The target was a GrdX family protein from Cetobacterium.

Target sequence: MYILITNNPLVNKKYRCMDKIYLKNASLKDVFIQVRDEIHRGANLLTHPLTGGIKPDESPFKSILIQKRSESSLDLESLNIISSAIEVAEKFLRDSCVKKYNANIIKDFQTIDFAMIESGIKSLGGRDGKSL

Starting antibody, numbered sequentially along each chain: VH: QVQLQESGPGLVKPSQTLSLTCTVSGYPINNKYEWNWIRQHPGKGLEWIGYILTRRYKGYNPSLKSRVTISRDTSKNQFSLKLSSVTAADTAVYYCARSNNYLDYWGQGTLVTVSS VL: DVVMTQSPLSLPVTLGQPASISCRSSQSLLDIDDDTYLEWFQQRPGQSPRLLIYGVSNRASGVPDRFSGSGSGTDFTLKISRVEAEDVGVYYCYQSYGRSYTFGQGTKLEIK

The predicted pose of the binder on its target:
Amino acid sequence: MYILITNNPLVNKKYRCMDKIYLKNASLKDVFIQVRDEIHRGANLLTHPLTGGIKPDESPFKSILIQKRSESSLDLESLNIISSAIEVAEKFLRDSCVKKYNANIIKDFQTIDFAMIESGIKSLGGRDGKSL
Amino acid sequence: QVQLQESGPGLVKPSQTLSLTCTVSGYPINNKYEWNWIRQHPGKGLEWIGYILTRRYKGYNPSLKSRVTISRDTSKNQFSLKLSSVTAADTAVYYCARSNNYLDYWGQGTLVTVSS
Amino acid sequence: DVVMTQSPLSLPVTLGQPASISCRSSQSLLDIDDDTYLEWFQQRPGQSPRLLIYGVSNRASGVPDRFSGSGSGTDFTLKISRVEAEDVGVYYCYQSYGRSYTFGQGTKLEIK
Repeated sequence: MYILITNNPLVNKKYRCMDKIYLKNASLKDVFIQVRDEIHRGANLLTHPLTGGIKPDESPFKSILIQKRSESSLDLESLNIISSAIEVAEKFLRDSCVKKYNANIIKDFQTIDFAMIESGIKSLGGRDGKSL
Repeated sequence: QVQLQESGPGLVKPSQTLSLTCTVSGYPINNKYEWNWIRQHPGKGLEWIGYILTRRYKGYNPSLKSRVTISRDTSKNQFSLKLSSVTAADTAVYYCARSNNYLDYWGQGTLVTVSS
Repeated sequence: DVVMTQSPLSLPVTLGQPASISCRSSQSLLDIDDDTYLEWFQQRPGQSPRLLIYGVSNRASGVPDRFSGSGSGTDFTLKISRVEAEDVGVYYCYQSYGRSYTFGQGTKLEIK
């Protein structure tokens, strides 16, 4: 069972029927922490939290796909990846000023995040020949 | 049919902590809906207090944020409000309500009076 | 914070006549996909609020078609085409677009 965790309102709207956790107005770090909590409950990452080469202090939006498994065992690979992503986000946020973007730039970041998660979702469907 | 029901003391003394519980039936508290607290002052109308979405992810009214804690207990299918350091200005009917982009179910409300 | 301002605050209406309630937000409630997080609630005397309209113009389940909503951006209107006795109560607009959710002051509808 796939679950989408996102703070991006465009992603929330485009994937209306998908199982998801929509963190309205959340920070990128809040998204990562929610993903870590789900990994502790037995989920594993299907997309990388820092994929796309976008630094945590550049875009305020993040969408991550996880898989909820029937077994409750901890996936150590997913935990290491998300924990590292949280450390990177904390470092960048500590080292930079709060950025304010105009509405057009906000829309561009939302669209970029949507494109990246859409690509990840389509890749899963194409690999097993089944839709999600 | 989803039902929400508020419970807690109807009378609280000034400077104490107001504590309310909302019991949900007909739907499990999970990570899909915002679980809200809203109050209604005599003569002022409705005021949003805050919500809880996940164990950690919450949103609070900025005017109340320093005094508000919202929590949930999924094993009892309940969520709770604590409002610290109350005064007479906190006298209101308190509602719990569920939201997924809009508030679809409301509790019946419970009057809390703050008085010496 | 987004401030929601209703007009009028008191609305006496003759049975069978139309009623109109205005709500203005201090900033636009429109998102990237043109969705608007604006709701209308009815609170009958002695009752909890109930949802009438969501997303500006969509009637909630069980709401009579004499209720309609319209508007965009910052200006919104609730209309009742023919007021009935059961429509007495207080009407609130509400936004859930921002980080803090806010209600209008309420409009008390009464029968003359």

All structures and effects on binding are computed predictions, plausible but not measured.

## Mutant 1: VH 57 and VL 96

With isoleucine in place of VH Tyr57 and aspartate in place of VL Ser96, predicted affinity decreased sharply. No reliable pose emerged. Tyr57, in CDR-H2, had rested against target Leu23, Ala26 and Asp30 and hydrogen-bonded to the backbone of Lys24 and Ala26, bonds that isoleucine's side chain cannot make. Ser96, in CDR-L3, had bonded to target Lys24 through its own backbone. The starting design remained the running best.

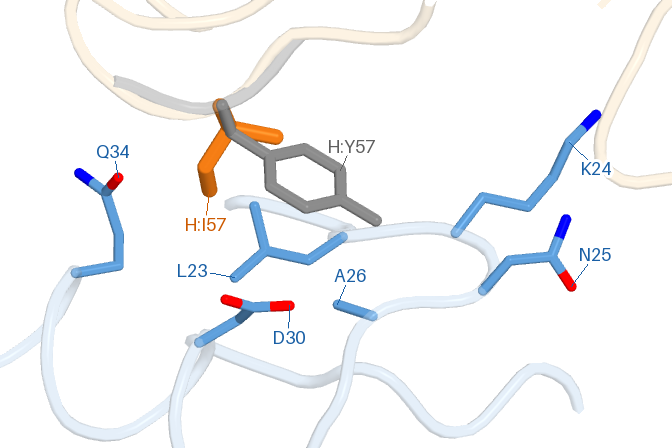
Isoleucine (new, orange) in place of VH Tyr57 (old, gray), overlaid on the earlier pose near target Leu23, Ala26 and Asp30 (blue). Dashes in these pictures mark polar contacts in a single prediction; a bond that most other predictions lack is treated as absent in the text.

## Mutant 2: VH 32 and VL 98

Histidine in place of VH Lys32 and glutamine in place of VL Gly98 were predicted to impair binding severely. Lys32, in CDR-H1, had formed a salt bridge with target Asp19, which a mostly neutral histidine would struggle to keep. Gly98's backbone had bonded to target Asn25, perhaps in a shape that favored glycine. Without a credible pose, neither explanation could be checked.

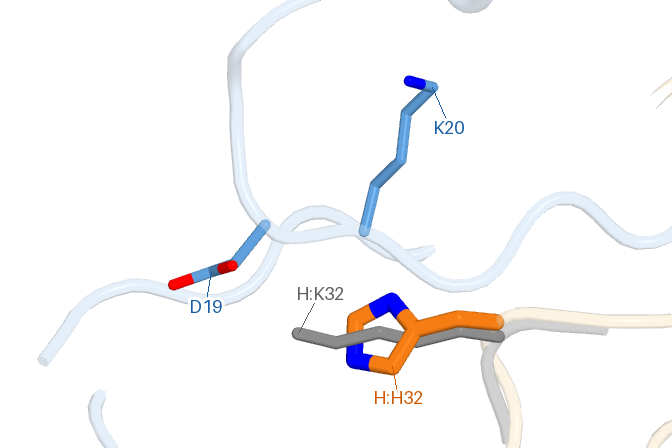
Histidine in place of VH Lys32, overlaid on the earlier pose near target Asp19 and Lys20.

## Mutant 3: VH 101 and VL 33

Glutamate in place of VH Asn101, together with asparagine in place of VL Asp33, increased predicted affinity. In CDR-L1, Asp33 had simply leaned on target Lys13. Asn33 made a backbone hydrogen bond to it, contacted Leu10 and bonded to Gln110, so a neutral amide seemed to suit this helical surface. In CDR-H3, Glu101 grazed target Asn12, where asparagine had made no lasting contact. Both replacements entered the running best.

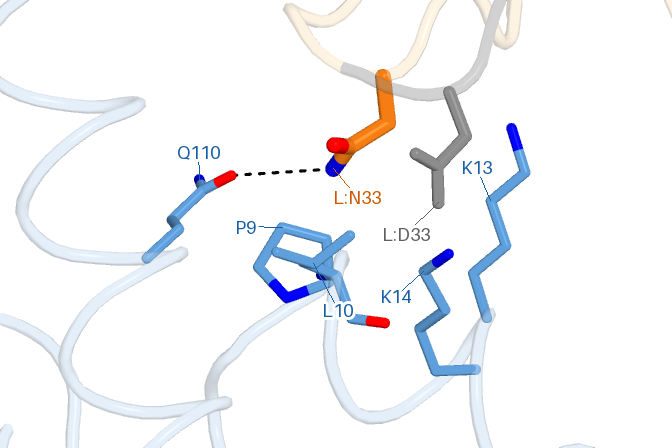
Asparagine in place of VL Asp33, near target Leu10, Lys13 and Gln110.

## Mutant 4: VH 54 and VL 33

The modelled interaction became much weaker with asparagine in place of VH Thr54 and aspartate in place of VL Asn33. No dependable pose was found. Thr54 had nestled against target Gln34 and hydrogen-bonded to it, while the reversion put Asn33's contacts at risk. Aspartate had been tolerated in the starting design, which cast suspicion on the threonine replacement without isolating it.

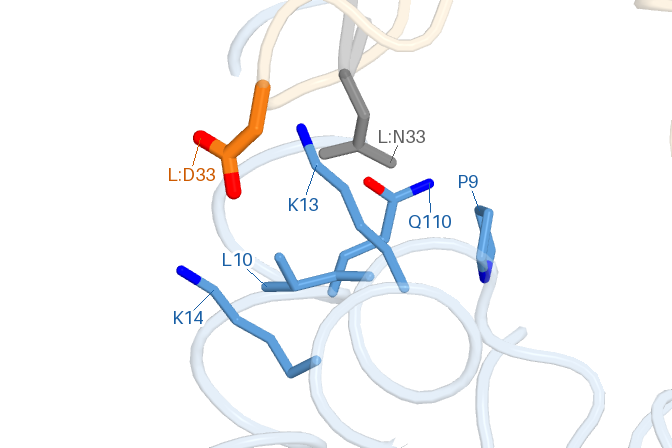
Aspartate in place of VL Asn33, near target Leu10, Lys13 and Gln110.

## Mutant 5: VH 57 and VL 35

Aspartate in place of VH Tyr57 and glycine in place of VL Asp35 were expected to hurt greatly. The complex had no convincing pose. The first replacement exchanged an aromatic ring for a charge that target Asp30 might repel. The second removed the carboxylate that had paired with target Lys13.

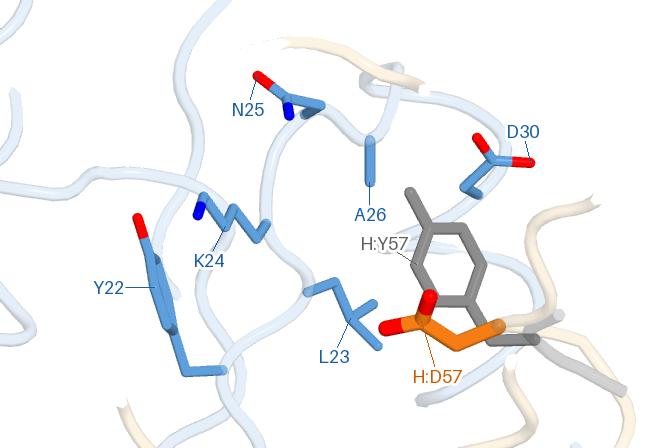
Aspartate in place of VH Tyr57, overlaid on the earlier pose near target Leu23, Ala26 and Asp30.

## Mutant 6: VH 53 and VL 37

With proline in place of VH Leu53 and asparagine in place of VL Tyr37, predicted binding was greatly reduced. Leu53 had made a hydrophobic contact with Leu23 on a target strand, whereas Tyr37 had only brushed target Lys24. Proline may have distorted CDR-H2, but no trustworthy pose was available to show this.

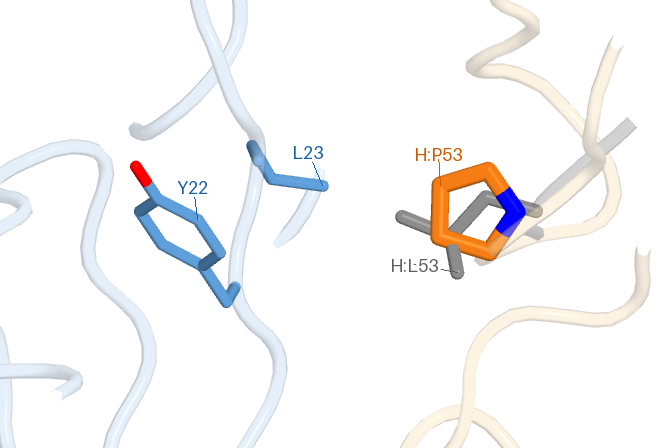
Proline in place of VH Leu53, near target Tyr22 and Leu23.

## Mutant 7: VH 32 and VL 32

Tyrosine in place of VH Lys32 and valine in place of VL Ile32 were predicted to improve binding. Tyr32 gave up the salt bridge to target Asp19 but lay across Ile3, Asp19, Lys20 and Ile21, a partly hydrophobic patch plausibly suited to a ring. The smaller Val32 kept target Ile106 and Lys107, and exchanged Gln110 for Ala103 along the same helix. Both were carried forward.

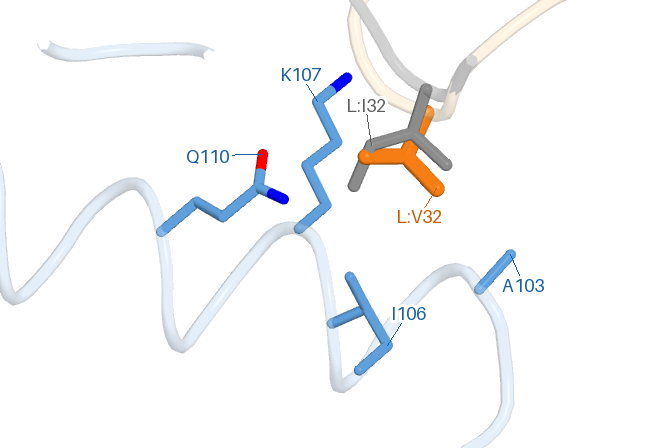
Valine in place of VL Ile32, near target Ala103, Ile106, Lys107 and Gln110.

## Mutant 8: VH 31 and VL 35

Aspartate in place of VH Asn31 and glutamate in place of VL Asp35 left predicted binding essentially unchanged. Asp31 still touched target Ile21, but the hydrogen bond to Glu38 gave way to neighboring negative charges, at no evident net cost. Glu35 preserved the salt bridge to target Lys13. Neither replacement was kept.

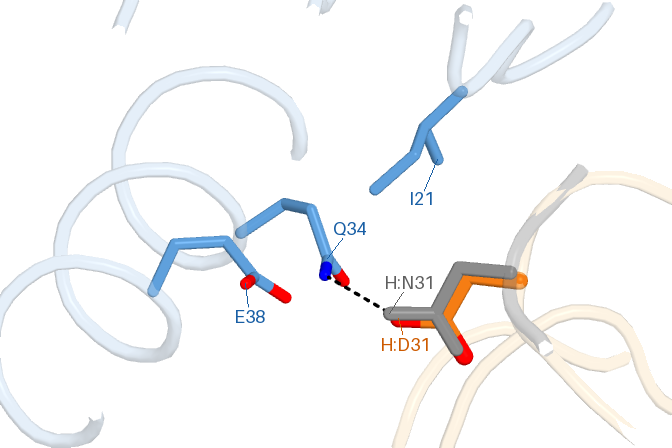
Aspartate in place of VH Asn31, near target Ile21 and Glu38.

## Mutant 9: VH 56 and VL 33

Predicted affinity fell steeply with histidine in place of VH Arg56 and tyrosine in place of VL Asn33. His56 stayed against target Ile33 and avoided the like charge of Arg36, but offered Asp37 a hydrogen bond instead of a salt bridge. Tyr33 kept target Leu10 and Gln110 and added Lys13 and Lys107. Meanwhile, VH Tyr32 lost target Asp19, Lys20 and Ile21, suggesting that extra contact at one edge did not repay losses elsewhere.

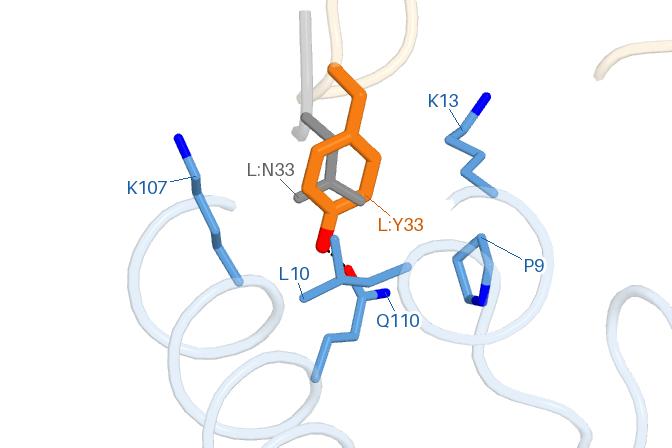
Tyrosine in place of VL Asn33, near target Leu10, Lys13, Lys107 and Gln110.

## Mutant 10: VH 53 and VH 101

Threonine in place of VH Leu53 and arginine in place of VH Glu101 made the modelled interaction far weaker. No pose could be assigned with confidence. Threonine offered less hydrophobic surface to target Leu23. Glu101 had lightly touched target Asn12 and Arg16, so reversing its charge may have introduced repulsion.

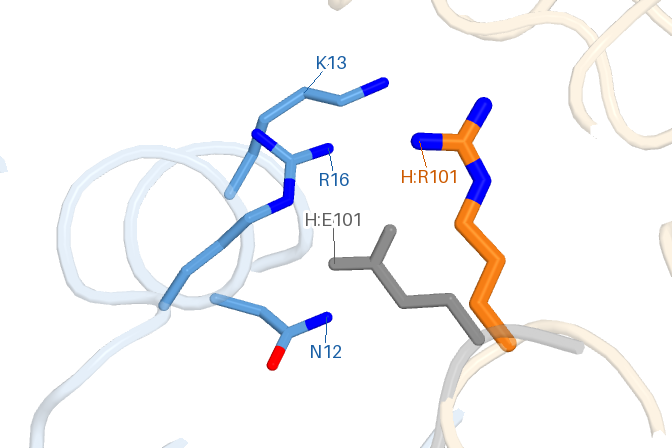
Arginine in place of VH Glu101, overlaid on the earlier pose near target Asn12, Lys13 and Arg16.

## Mutant 11: VH 32 and VL 35

Glycine in place of VH Tyr32 and tyrosine in place of VL Asp35 brought a large decrease in predicted affinity. Lacking a side chain, Gly32 only skimmed target Lys20 and Ile21. VH Asn31 also lost its contacts, and VH Tyr57 left target Asp30. Tyr35 touched target Lys13 without a salt bridge, but VL Asp31 supplied one, so the loosened VH contacts seemed the likelier cause.

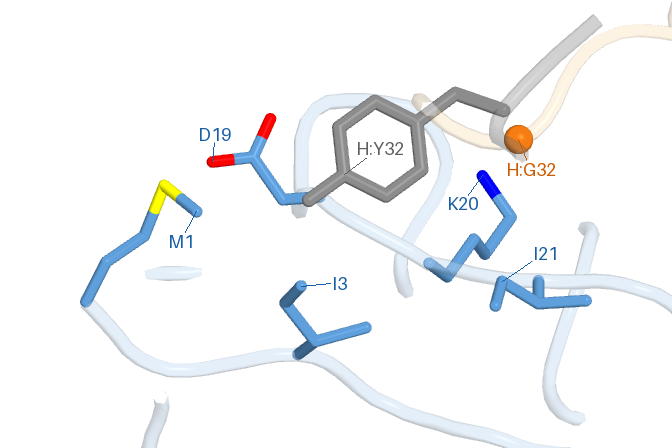
Glycine in place of VH Tyr32, near target Ile3, Asp19, Lys20 and Ile21.

## Mutant 12: VH 34 and VL 101

Glutamine in place of VH Glu34 and aspartate in place of VL Tyr101 were expected to help. Both original residues had only grazed Lys24 in a target loop. Gln34 still did, but Asp101 formed a salt bridge with it. That pairing plausibly outweighed the lost contacts between VL Arg99 and target Asn25, though glutamine's contribution was unknown. This mutant became the running best.

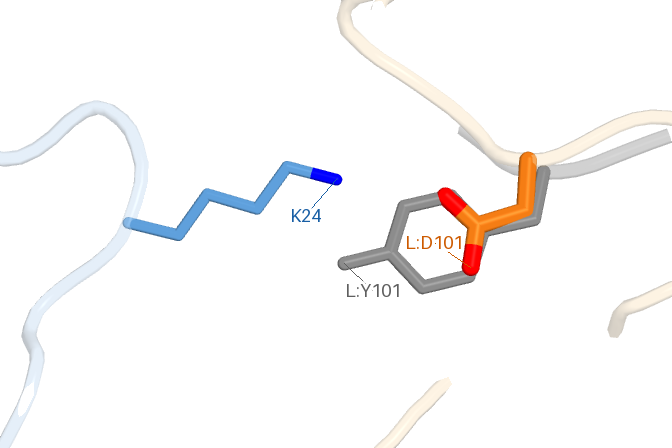
Aspartate in place of VL Tyr101, near target Lys24.

## Mutant 13: VH 57 and VL 101

With glutamine in place of VH Tyr57 and glutamate in place of VL Asp101, predicted binding was reduced. Glu101 maintained the salt bridge to target Lys24, and VL Arg99 regained target Asn25. Gln57, however, held only target Leu23, losing Ala26, Asp30 and the backbone hydrogen bonds. The missing tyrosine was therefore the more probable cause.

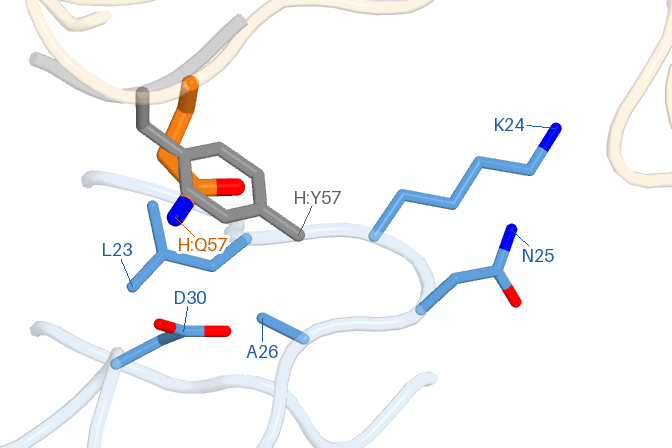
Glutamine in place of VH Tyr57, near target Leu23, Ala26 and Asp30.

## Mutant 14: VH 57 and VL 96

Threonine in place of VH Tyr57 and aspartate in place of VL Ser96 were predicted to impair binding strongly. The short Thr57 made no stable target contact, while Asp96 retained the backbone bond to target Lys24. The antibody shifted, and VH Asn31 and VL Asp101 lost their partners, consistent with Tyr57 having anchored the pose.

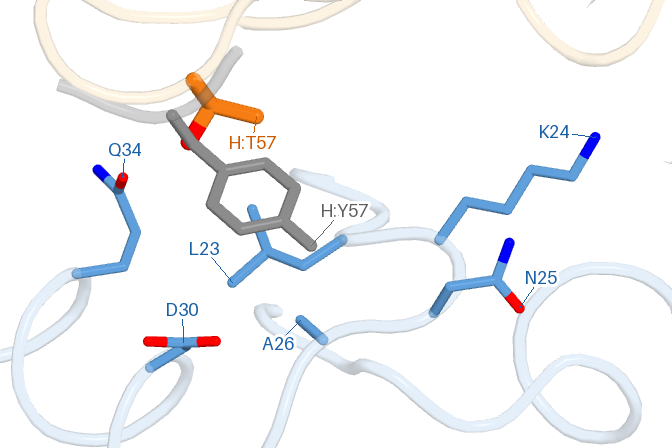
Threonine in place of VH Tyr57, near target Leu23, Ala26 and Asp30.

## Mutant 15: VH 32 and VH 55

Predicted affinity held about steady with lysine in place of VH Tyr32 and leucine in place of VH Arg55. Lys32 traded the ring's contacts for the original salt bridge to target Asp19. Leu55 lost arginine's salt bridge to target Asp37 and found no lasting partner. Neither Tyr32 nor Arg55 appeared indispensable, but the running best was retained.

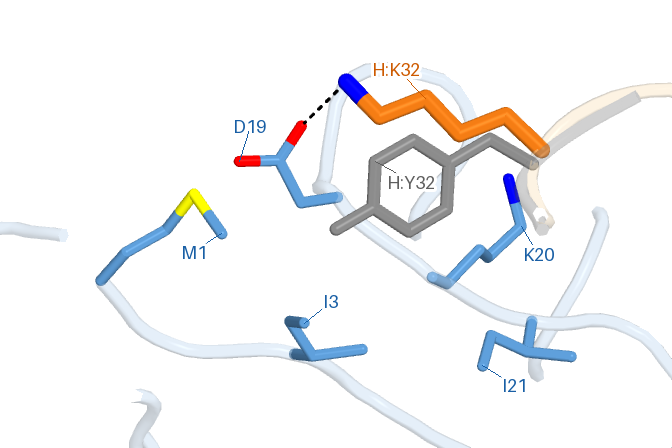
Lysine in place of VH Tyr32, near target Ile3, Asp19 and Ile21.

## What the predictions favored

The best design overall was mutant 12, with a confidently modelled interface and much higher predicted affinity than the start. It had acquired VH Tyr32, Gln34 and Glu101, and VL Val32, Asn33 and Asp101.

Final sequence: VH: QVQLQESGPGLVKPSQTLSLTCTVSGYPINNYYQWNWIRQHPGKGLEWIGYILTRRYKGYNPSLKSRVTISRDTSKNQFSLKLSSVTAADTAVYYCARSNEYLDYWGQGTLVTVSS VL: DVVMTQSPLSLPVTLGQPASISCRSSQSLLDVNDDTYLEWFQQRPGQSPRLLIYGVSNRASGVPDRFSGSGSGTDFTLKISRVEAEDVGVYYCYQSYGRSDTFGQGTKLEIK

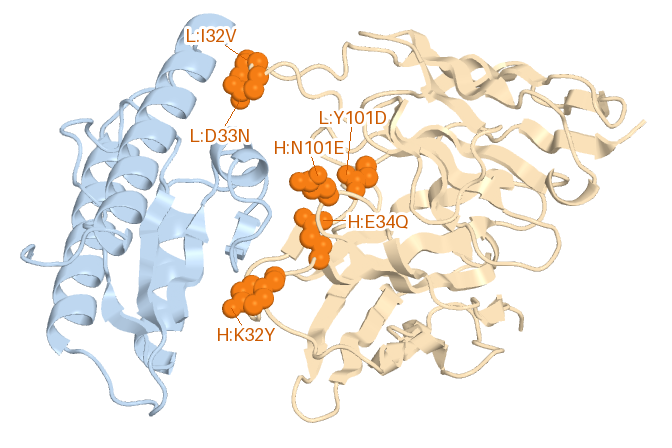
The final complex, with target in pale blue, antibody in pale orange and replaced side chains as orange spheres.

Because replacements came in pairs, individual preferences were inferences. The clearest was for tyrosine at VH 57, covering target Leu23, Ala26 and Asp30 while bonding to the loop backbone. Around it, the predictions favored hydrophobic VH Leu53 against target Leu23, hydrogen-bonding VH Thr54 at Gln34, and positive VH Arg56 at Asp37. VH 32 accepted either a ring over target Ile3 and Ile21 or a lysine reaching Asp19.

Acidic side chains suited the target's basic residues: VL Asp101 paired with Lys24, and VH Glu101 finally bridged Lys13 and Arg16. Against the target helices, the favored combination was a small hydrophobic residue at VL 32 and a neutral amide at VL 33.

The predictions argued against replacing VH Tyr57 and, more tentatively, against proline or threonine at VH 53, glycine or histidine at VH 32, a bulky ring at VL 33, and positive charge at VH 101.